The target is a carrier domain-containing protein from Pseudomonas, possibly a single domain of it: MEDTVLKLIEEAMEAGEGTLSKEQSLDWDSIAVLTFMSLANERLDKNLSANRLNACKSVDDVIGLVTES

The starting binder is a nanobody (VHH): QVQLVESGGGLVQAGGSLRLSCAASGFTFPLVSMRWYRQAPGKEREWVAAIIVIGGRTYYADSVKGRFTISRDNAKNTVYLQMNSLKPEDTAVYYCNVLSLDEDGILQSYWGQGTQVTVSA

Predicted complex (target, then binder):
């Protein structure tokens, strides 16, 4: 699950595969956030909150958010 | 009232083309993505294509890459699926799907009623 979420974050940000780490500070724009929400719905069957995602500060925060829902 | 209206389905010979349309109305909050799914008899519904409303990025299932094109009308909430080089295995009911934020900013999914596509040998 964690590696899957990391790869989706990389895809949503158009970052290269393997370029992000779990501890890394997350600096993504609204296009990347909305793209991630769509990918998480499609591939993980998750319905995430934009407000909670925008409050995430690291990749690890996003992973935690996805795994709790 | 949220409404998704699909059209453009029909019967076509293998190698032919069809263009599906889905008009979305009644949404009061931002749309996130518009998508196409399909379901063949006796099979689970499968994702086919998606377009992200902001930015316009498109995604395709491997089985349709290079043959299908998803696009969106900038002036309206209408999504299209151009299906070229159709094969009998593309036979299915095709469903429009919209992801929208609700008033709390949480993702919600909405489905159309579907349009039949039949590809004969």
């Amino acid at each position: 699950m964690e590696d899957t979420v990391l790869k989706l974050i990389e895809e949503a940000m158009e970052a290269g595969e393997g370029t992000l780490s779990k501890e890394q500070s997350l600096d993504w724009d609204s296009i990347a956030v909305l793209t991630f929400m769509s990918l998480a719905n499609e591939r993980l069957d998750k319905n995430l909150s934009a407000n909670r995602l925008n409050a995430c500060k690291s990749v690890d925060d996003v992973i935690g958010l996805v795994t709790e829902s | 009232q949220v409404q998704l209206v699909e059209s453009g389905g029909g019967l076509v010979q293998a190698g032919g083309s069809l263009r599906l349309s889905c008009a979305a109305s009644g949404f009061t909050f931002p749309l996130v993505s518009m998508r196409w799914y399909r379901q063949a008899p006796g099979k689970e519904r499968e994702w086919v294509a998606a377009i992200i409303v902001i930015g316009g990025r498109t995604y395709y299932a491997d089985s349709v890459k290079g043959r299908f094109t998803i696009s969106r009308d900038n002036a309206k909430n209408t999504v299209y699926l151009q299906m070229n080089s159709l094969k009998p295995e593309d036979t299915a009911v095709y469903y429009c799907n919209v992801l929208s934020l609700d008033e709390d900013g949480i993702l919600q999914s909405y489905w159309g009623q579907g349009t039949q596509v039949t590809v004969s040998a």

The site is largely helical. It offers the hydrophobic Ile31, Leu34, Met37 and Leu39, the polar Thr35, Ser38 and Asn41, and the acidic Glu42. It also takes in Glu11, Ala12 and Glu14, and the stretch from Asn47 to Ala50. Both chains are numbered sequentially, with no antibody numbering scheme. Every structure and binding effect here is computed, and none is measured. Substitutions are always in the binder, and each candidate is built on and compared with the incumbent, the best design so far.

What does p.Ile52Phe do in CDR2, where isoleucine rests against the target's Thr35? The modelled interaction gets much weaker. No reliable pose emerges, so the reason is uncertain, but the ring may not fit the space.

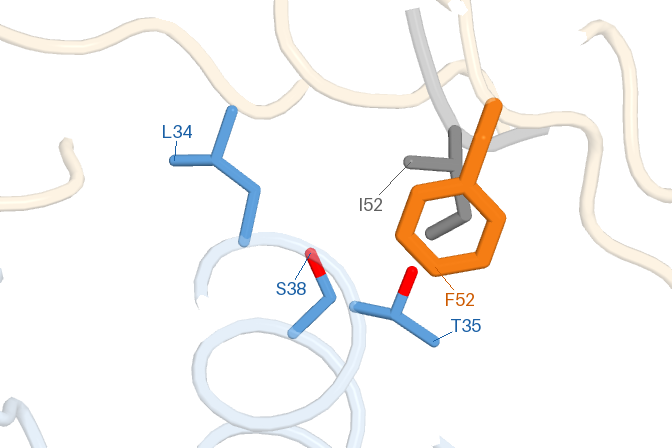
The p.Ile52Phe substitution beside the target's Leu34, Thr35 and Ser38, with the old side chain gray, the new one orange and target residues blue. In every panel, a dashed line is a polar contact in that particular model; the text goes by what most predictions agree on, which may be fewer bonds.

How does p.Ile52Leu, an isomer swap, fare at the same Thr35 contact? This candidate is expected to be a weaker binder, and it too lacks a dependable pose. Leucine branches farther from the backbone, which suggests that shape matters as well as size.

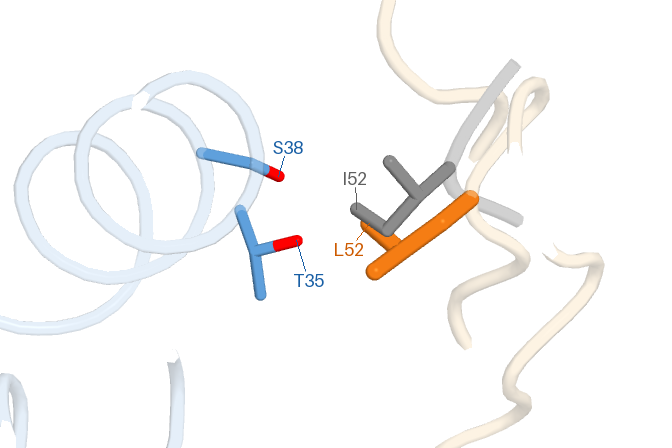
Here p.Ile52Leu appears with the target's Thr35 and Ser38.

Ile54 in CDR2 lies against the target's Ile31 and Leu34, so what follows from p.Ile54Ala? The modelled interaction gets stronger, and this candidate becomes the incumbent. Alanine only grazes those residues. Lost contact does not explain a gain, though a smaller side chain may let the loop settle more easily.

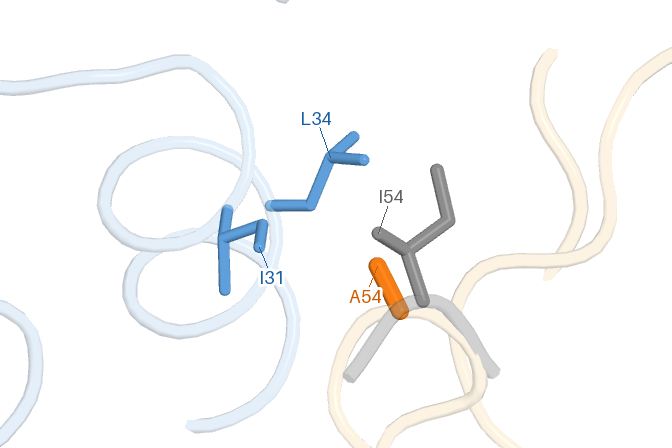
A view of p.Ile54Ala near the target's Ile31 and Leu34.

What happens with p.Leu101Phe in CDR3, where leucine just brushes the target's Met37? Predicted binding is about the same, and the incumbent stays. The ring packs against the target's Leu34 and Met37, but binder Arg35 loses its salt bridge to Glu42 and binder Tyr37 its hydrogen bond to it. Gain and loss may cancel.

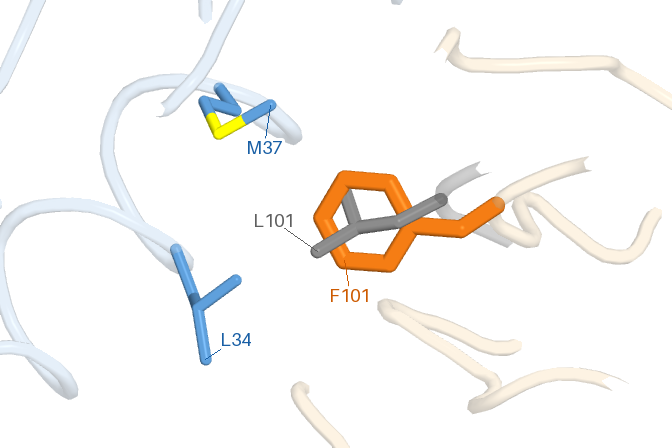
The target's Leu34 and Met37 accompany p.Leu101Phe.

Leu99 in CDR3 sits against the target's Ser38 and Asn41; what is the effect of p.Leu99Gln? The modelled interaction weakens. Glutamine hydrogen-bonds to Asn41, but the leucine packing is gone. Binder Leu107 also trades its backbone bond to Leu48 and its packing on Asn47 for a backbone hydrogen bond to Asn47. Nonpolar bulk seems to suit position 99 despite its polar neighbours.

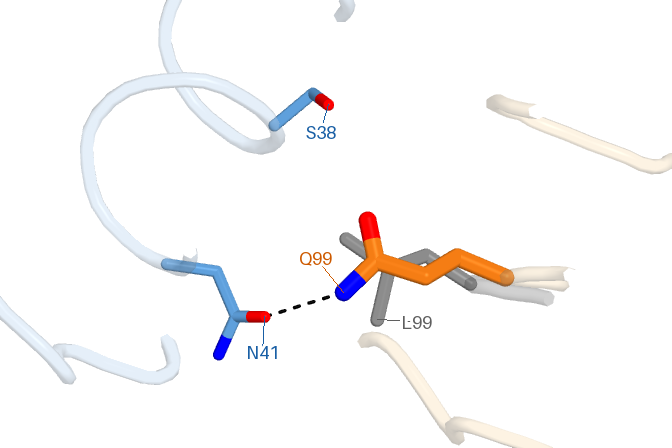
Shown is p.Leu99Gln with the target's Ser38 and Asn41.

What comes of p.Leu107Val, given that this CDR3 leucine touches the target's Met37 and Asn47 and bonds backbone to backbone with Leu48? The prediction hardly moves, and the substitution is left behind. Valine keeps all those contacts, so the shorter side chain appears sufficient, although binder Arg35 and Tyr37 lose their polar links to Glu42.

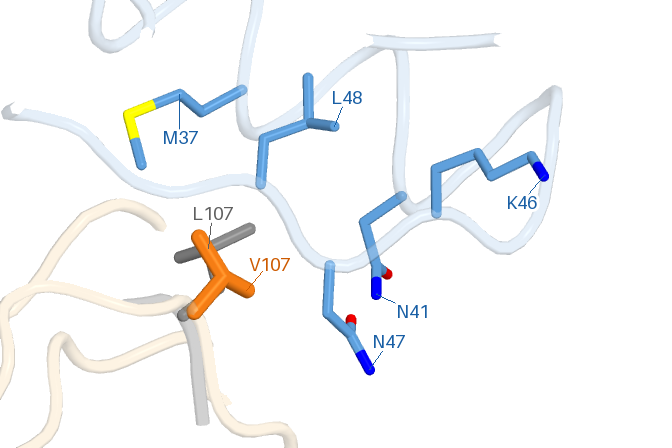
The p.Leu107Val substitution among the target's Met37, Asn47 and Leu48.

Arg57 in CDR2 hydrogen-bonds to the backbone of the target's Glu11 and Ala12, and both packs and forms a salt bridge with Glu14. How does p.Arg57Ser compare? Expected binding is essentially unchanged, so arginine stays. Serine scarcely reaches Glu14, and the links from binder Arg35 and Tyr37 to Glu42 drop out. Arginine's bonds may be worth little because water competes for the same partners.

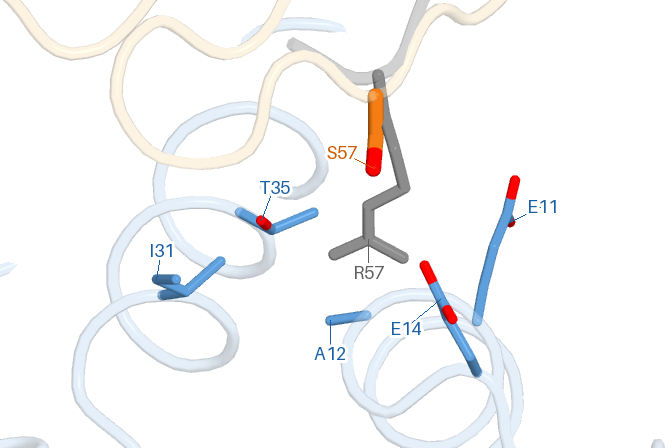
Here p.Arg57Ser faces the target's Glu11, Ala12 and Glu14.

What results from combining p.Arg35Leu, p.Leu101Lys and p.Ile106Arg? In CDR1, Arg35 hydrogen-bonds to the target's Asn41 and pairs with Glu42, while in CDR3 Leu101 grazes Met37 and Ile106 rests on Ser49. The candidate is expected to be a far weaker binder, and no trustworthy pose is found. It removes a charge partner and puts charges where nonpolar side chains were, but no single substitution can be blamed.

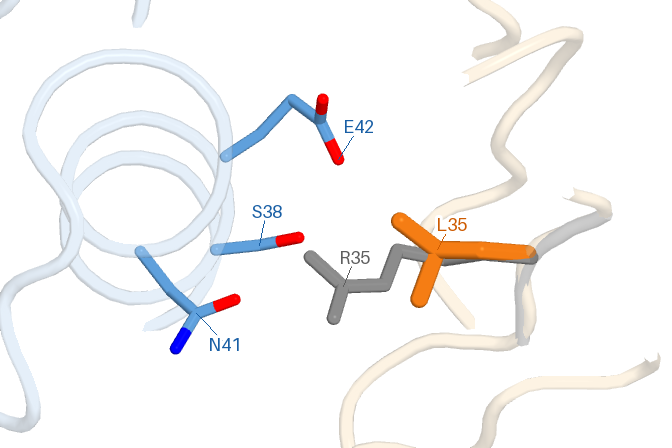
The p.Arg35Leu substitution, with the variant laid onto the earlier design's pose, near the target's Ser38, Asn41 and Glu42.

Val32 in CDR1 leans on the target's Leu34, so where does p.Val32Gly lead? The modelled interaction gets weaker. Glycine makes a backbone hydrogen bond to Ser38, and binder Ile52 and Arg57 gain some packing. However, binder Ser33, Arg35 and Tyr37 lose hydrogen bonds to Ser38, Asn41 and Glu42, respectively. Valine probably steadies the loop as well as covering Leu34.

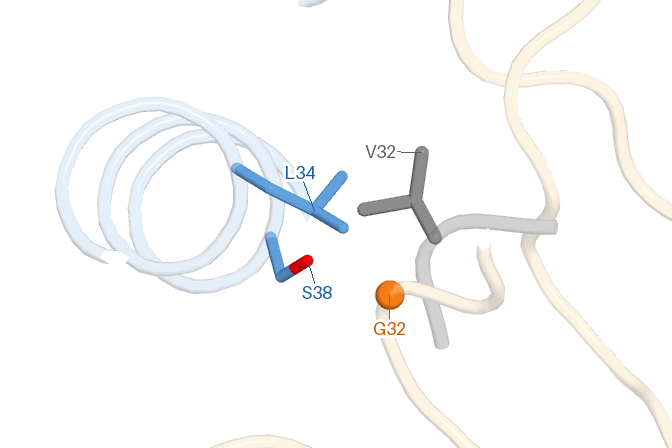
A view of p.Val32Gly with the target's Leu34 and Ser38.

With Ala54 now nearby and Ile52 still on the target's Thr35, what does p.Ile52Leu do? Predicted binding falls steeply. Leucine does pack against Thr35, so the contacts alone do not account for the drop. Isoleucine's branching next to the backbone may help hold the local shape.

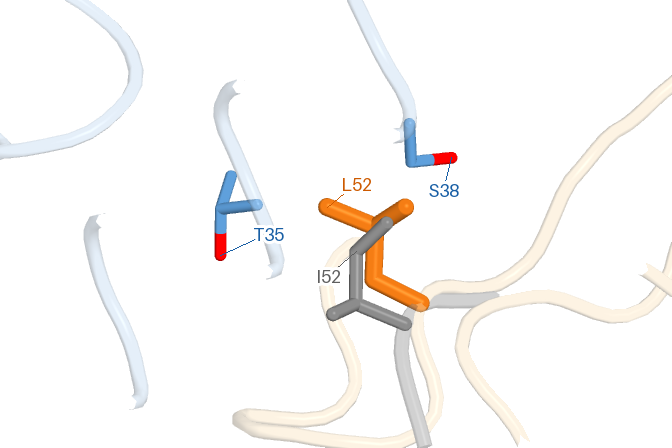
The target's Thr35 and Ser38 are drawn with p.Ile52Leu.

How do p.Arg35Val, p.Ile52Gln and p.Ala54Phe behave together? Arg35 engages the target's Asn41 and Glu42, Ile52 meets Thr35, and Ala54 lightly touches Ile31 and Leu34. The modelled interaction becomes much weaker. Valine merely packs on Glu42, glutamine keeps Thr35 and hydrogen-bonds to Ser38, and phenylalanine covers Ile31 and Leu34. Binder Ser33 switches its bond from Ser38 to Glu42, and Tyr37 loses its own. The new contacts apparently fail to repay what is lost, though the substitutions cannot be judged separately.

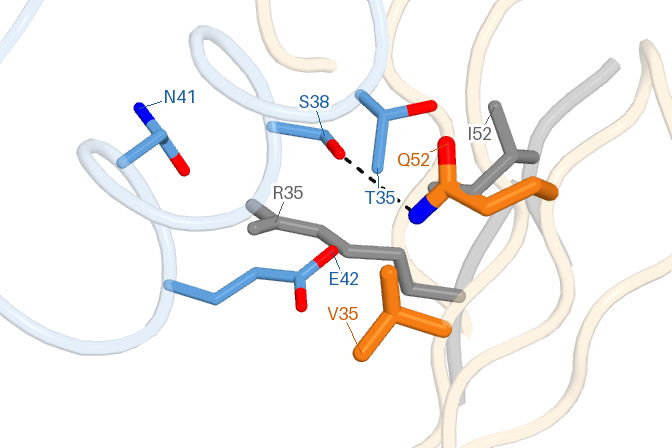
Both p.Ile52Gln and p.Arg35Val appear with the target's Thr35, Ser38, Asn41 and Glu42.

Gly55 in CDR2 has no steady contact with the target; what does p.Gly55Ala bring? The modelled interaction holds about level, and glycine is retained. The methyl group skims the target's Ile31 and Thr35, probably too lightly to matter, while binder Leu107 loses its backbone bond to Leu48.

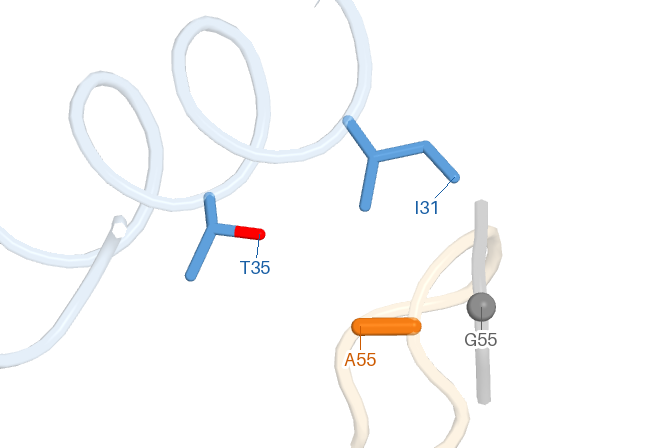
Shown is p.Gly55Ala near the target's Ile31 and Thr35.

And what of p.Gly55Ser at that same unengaged position? This candidate is expected to be a stronger binder and takes over as incumbent. Serine only brushes the target's Ile31, which does not explain the gain. Since alanine made no difference, the hydroxyl may help, perhaps through the loop's shape or hydration.

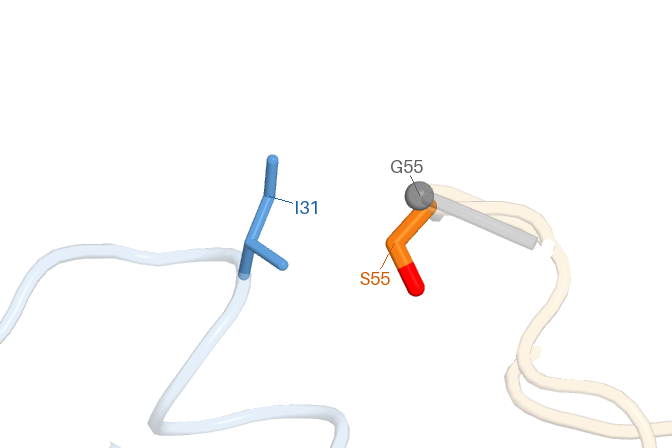
The p.Gly55Ser substitution beside the target's Ile31.

In the incumbent, Tyr59 of CDR2 packs against the target's Glu11 and Leu39. What does p.Tyr59Trp change? The modelled interaction strengthens, and tryptophan is carried forward. It hydrogen-bonds to Glu11 and packs on Thr35 and Leu39. The indole likely suits this mixed patch by offering both a broad nonpolar face and an NH donor.

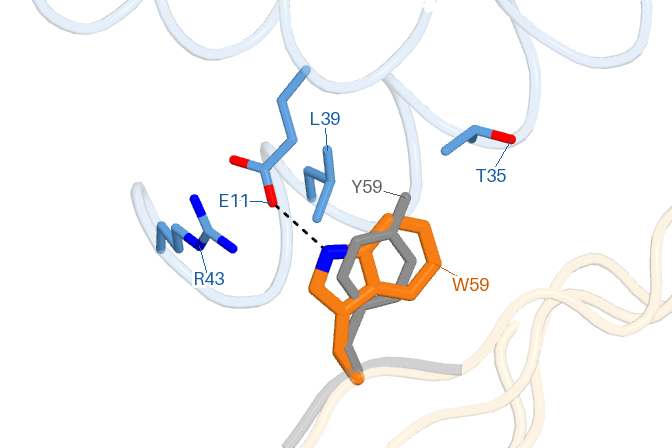
Here p.Tyr59Trp lies among the target's Glu11, Thr35 and Leu39.

With Ser55 and Trp59 in place, how does p.Leu107Val fare at the target's Met37, Asn47 and Leu48? Predicted binding is again much the same, and the incumbent stands. Valine preserves both the packing and the backbone bond, suggesting that either aliphatic side chain serves.

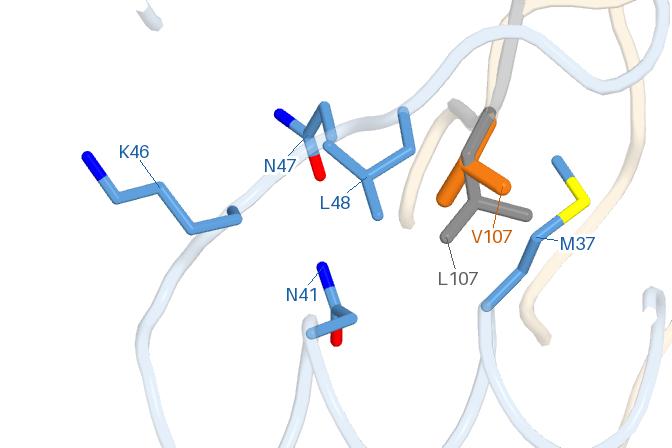
The target's Met37, Asn47 and Leu48 surround p.Leu107Val.

What follows from p.Arg57Tyr, replacing the arginine that reaches the target's Glu11, Ala12 and Glu14? The candidate is expected to be a much weaker binder. Tyrosine hydrogen-bonds to Glu11 and packs on Thr35, the very contacts that binder Trp59 now loses, and binder Leu107 slips off Asn47. Since serine was tolerated here earlier, competition with Trp59 is a likelier cause than the loss of arginine.

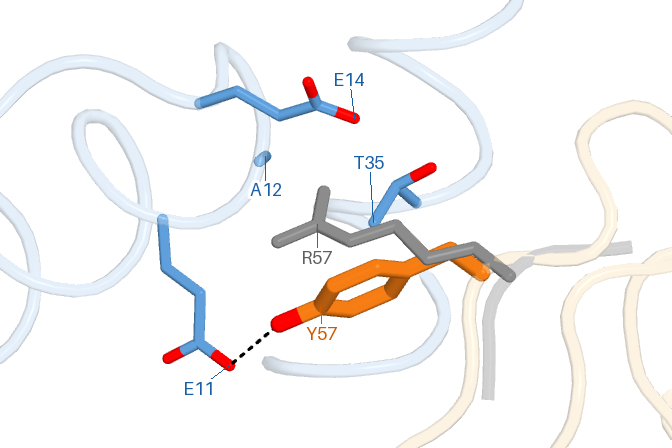
A view of p.Arg57Tyr with the target's Glu11, Ala12, Glu14 and Thr35.

What do p.Met34Tyr, p.Leu101Phe and p.Leu107Val do jointly? Met34 in CDR1 has no steady target contact, Leu101 grazes the target's Leu34, Met37 and Ala50, and Leu107 holds Met37, Asn47 and Leu48. The modelled interaction gets stronger, making this the incumbent. Tyr34 has no steady contact either, Phe101 packs against the residues that leucine grazed, and Val107 keeps its predecessor's contacts. Binder Trp47 and Gln108 gain hydrogen bonds to Glu42 and Asn47, respectively, and Ile106 gains packing on Asn47. Fuller packing may contribute, but the credit belongs to the set: both CDR3 substitutions were neutral alone in earlier designs, and p.Met34Tyr is never tested separately.

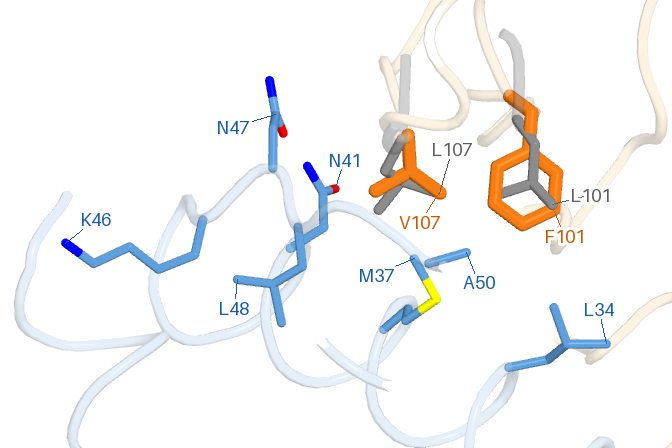
Both p.Leu107Val and p.Leu101Phe appear with the target's Leu34, Met37, Asn47, Leu48 and Ala50.

That candidate is the best overall. It carries p.Met34Tyr, p.Ile54Ala, p.Gly55Ser, p.Tyr59Trp, p.Leu101Phe and p.Leu107Val, has a confidently modelled interface, and is expected to be a far stronger binder than the starting design.

Its sequence is: QVQLVESGGGLVQAGGSLRLSCAASGFTFPLVSYRWYRQAPGKEREWVAAIIVASGRTWYADSVKGRFTISRDNAKNTVYLQMNSLKPEDTAVYYCNVLSFDEDGIVQSYWGQGTQVTVSA

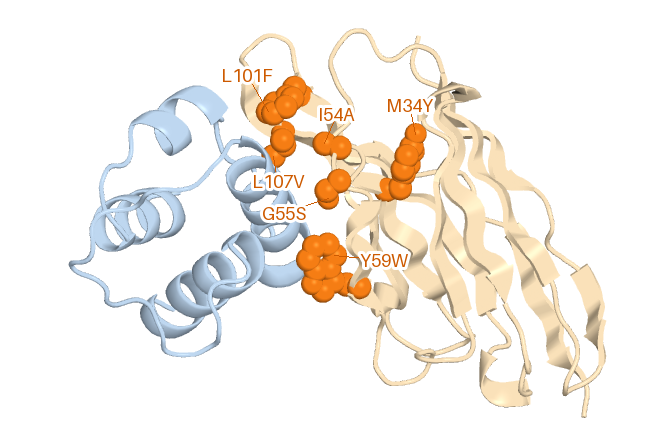
The whole final complex, with the target pale blue, the binder pale orange and side chains that differ from the start as orange spheres.

For this target, the predictions favor nonpolar cover along the helical face: binder Val32 on Leu34, Ile52 on Thr35, Leu99 on Ser38 and Asn41, and Trp59 on Thr35 and Leu39 with a hydrogen bond to Glu11. Binder Ser33, Arg35 and Trp47 supply hydrogen bonds to Ser38, Asn41 and Glu42. In CDR3, Gly105 and residue 107 pair with the backbone of the target's Ala50 and Leu48. Leucine or valine serves at 107, and phenylalanine at 101 belongs to the best combination. Near the target's Ile31, small side chains are preferred, with alanine at 54 and serine at 55.

The predictions argue against leucine or phenylalanine at 52, glycine at 32, glutamine at 99, and tyrosine at 57 beside Trp59. They also disfavor both combinations that remove Arg35, although its own share of those losses is unknown.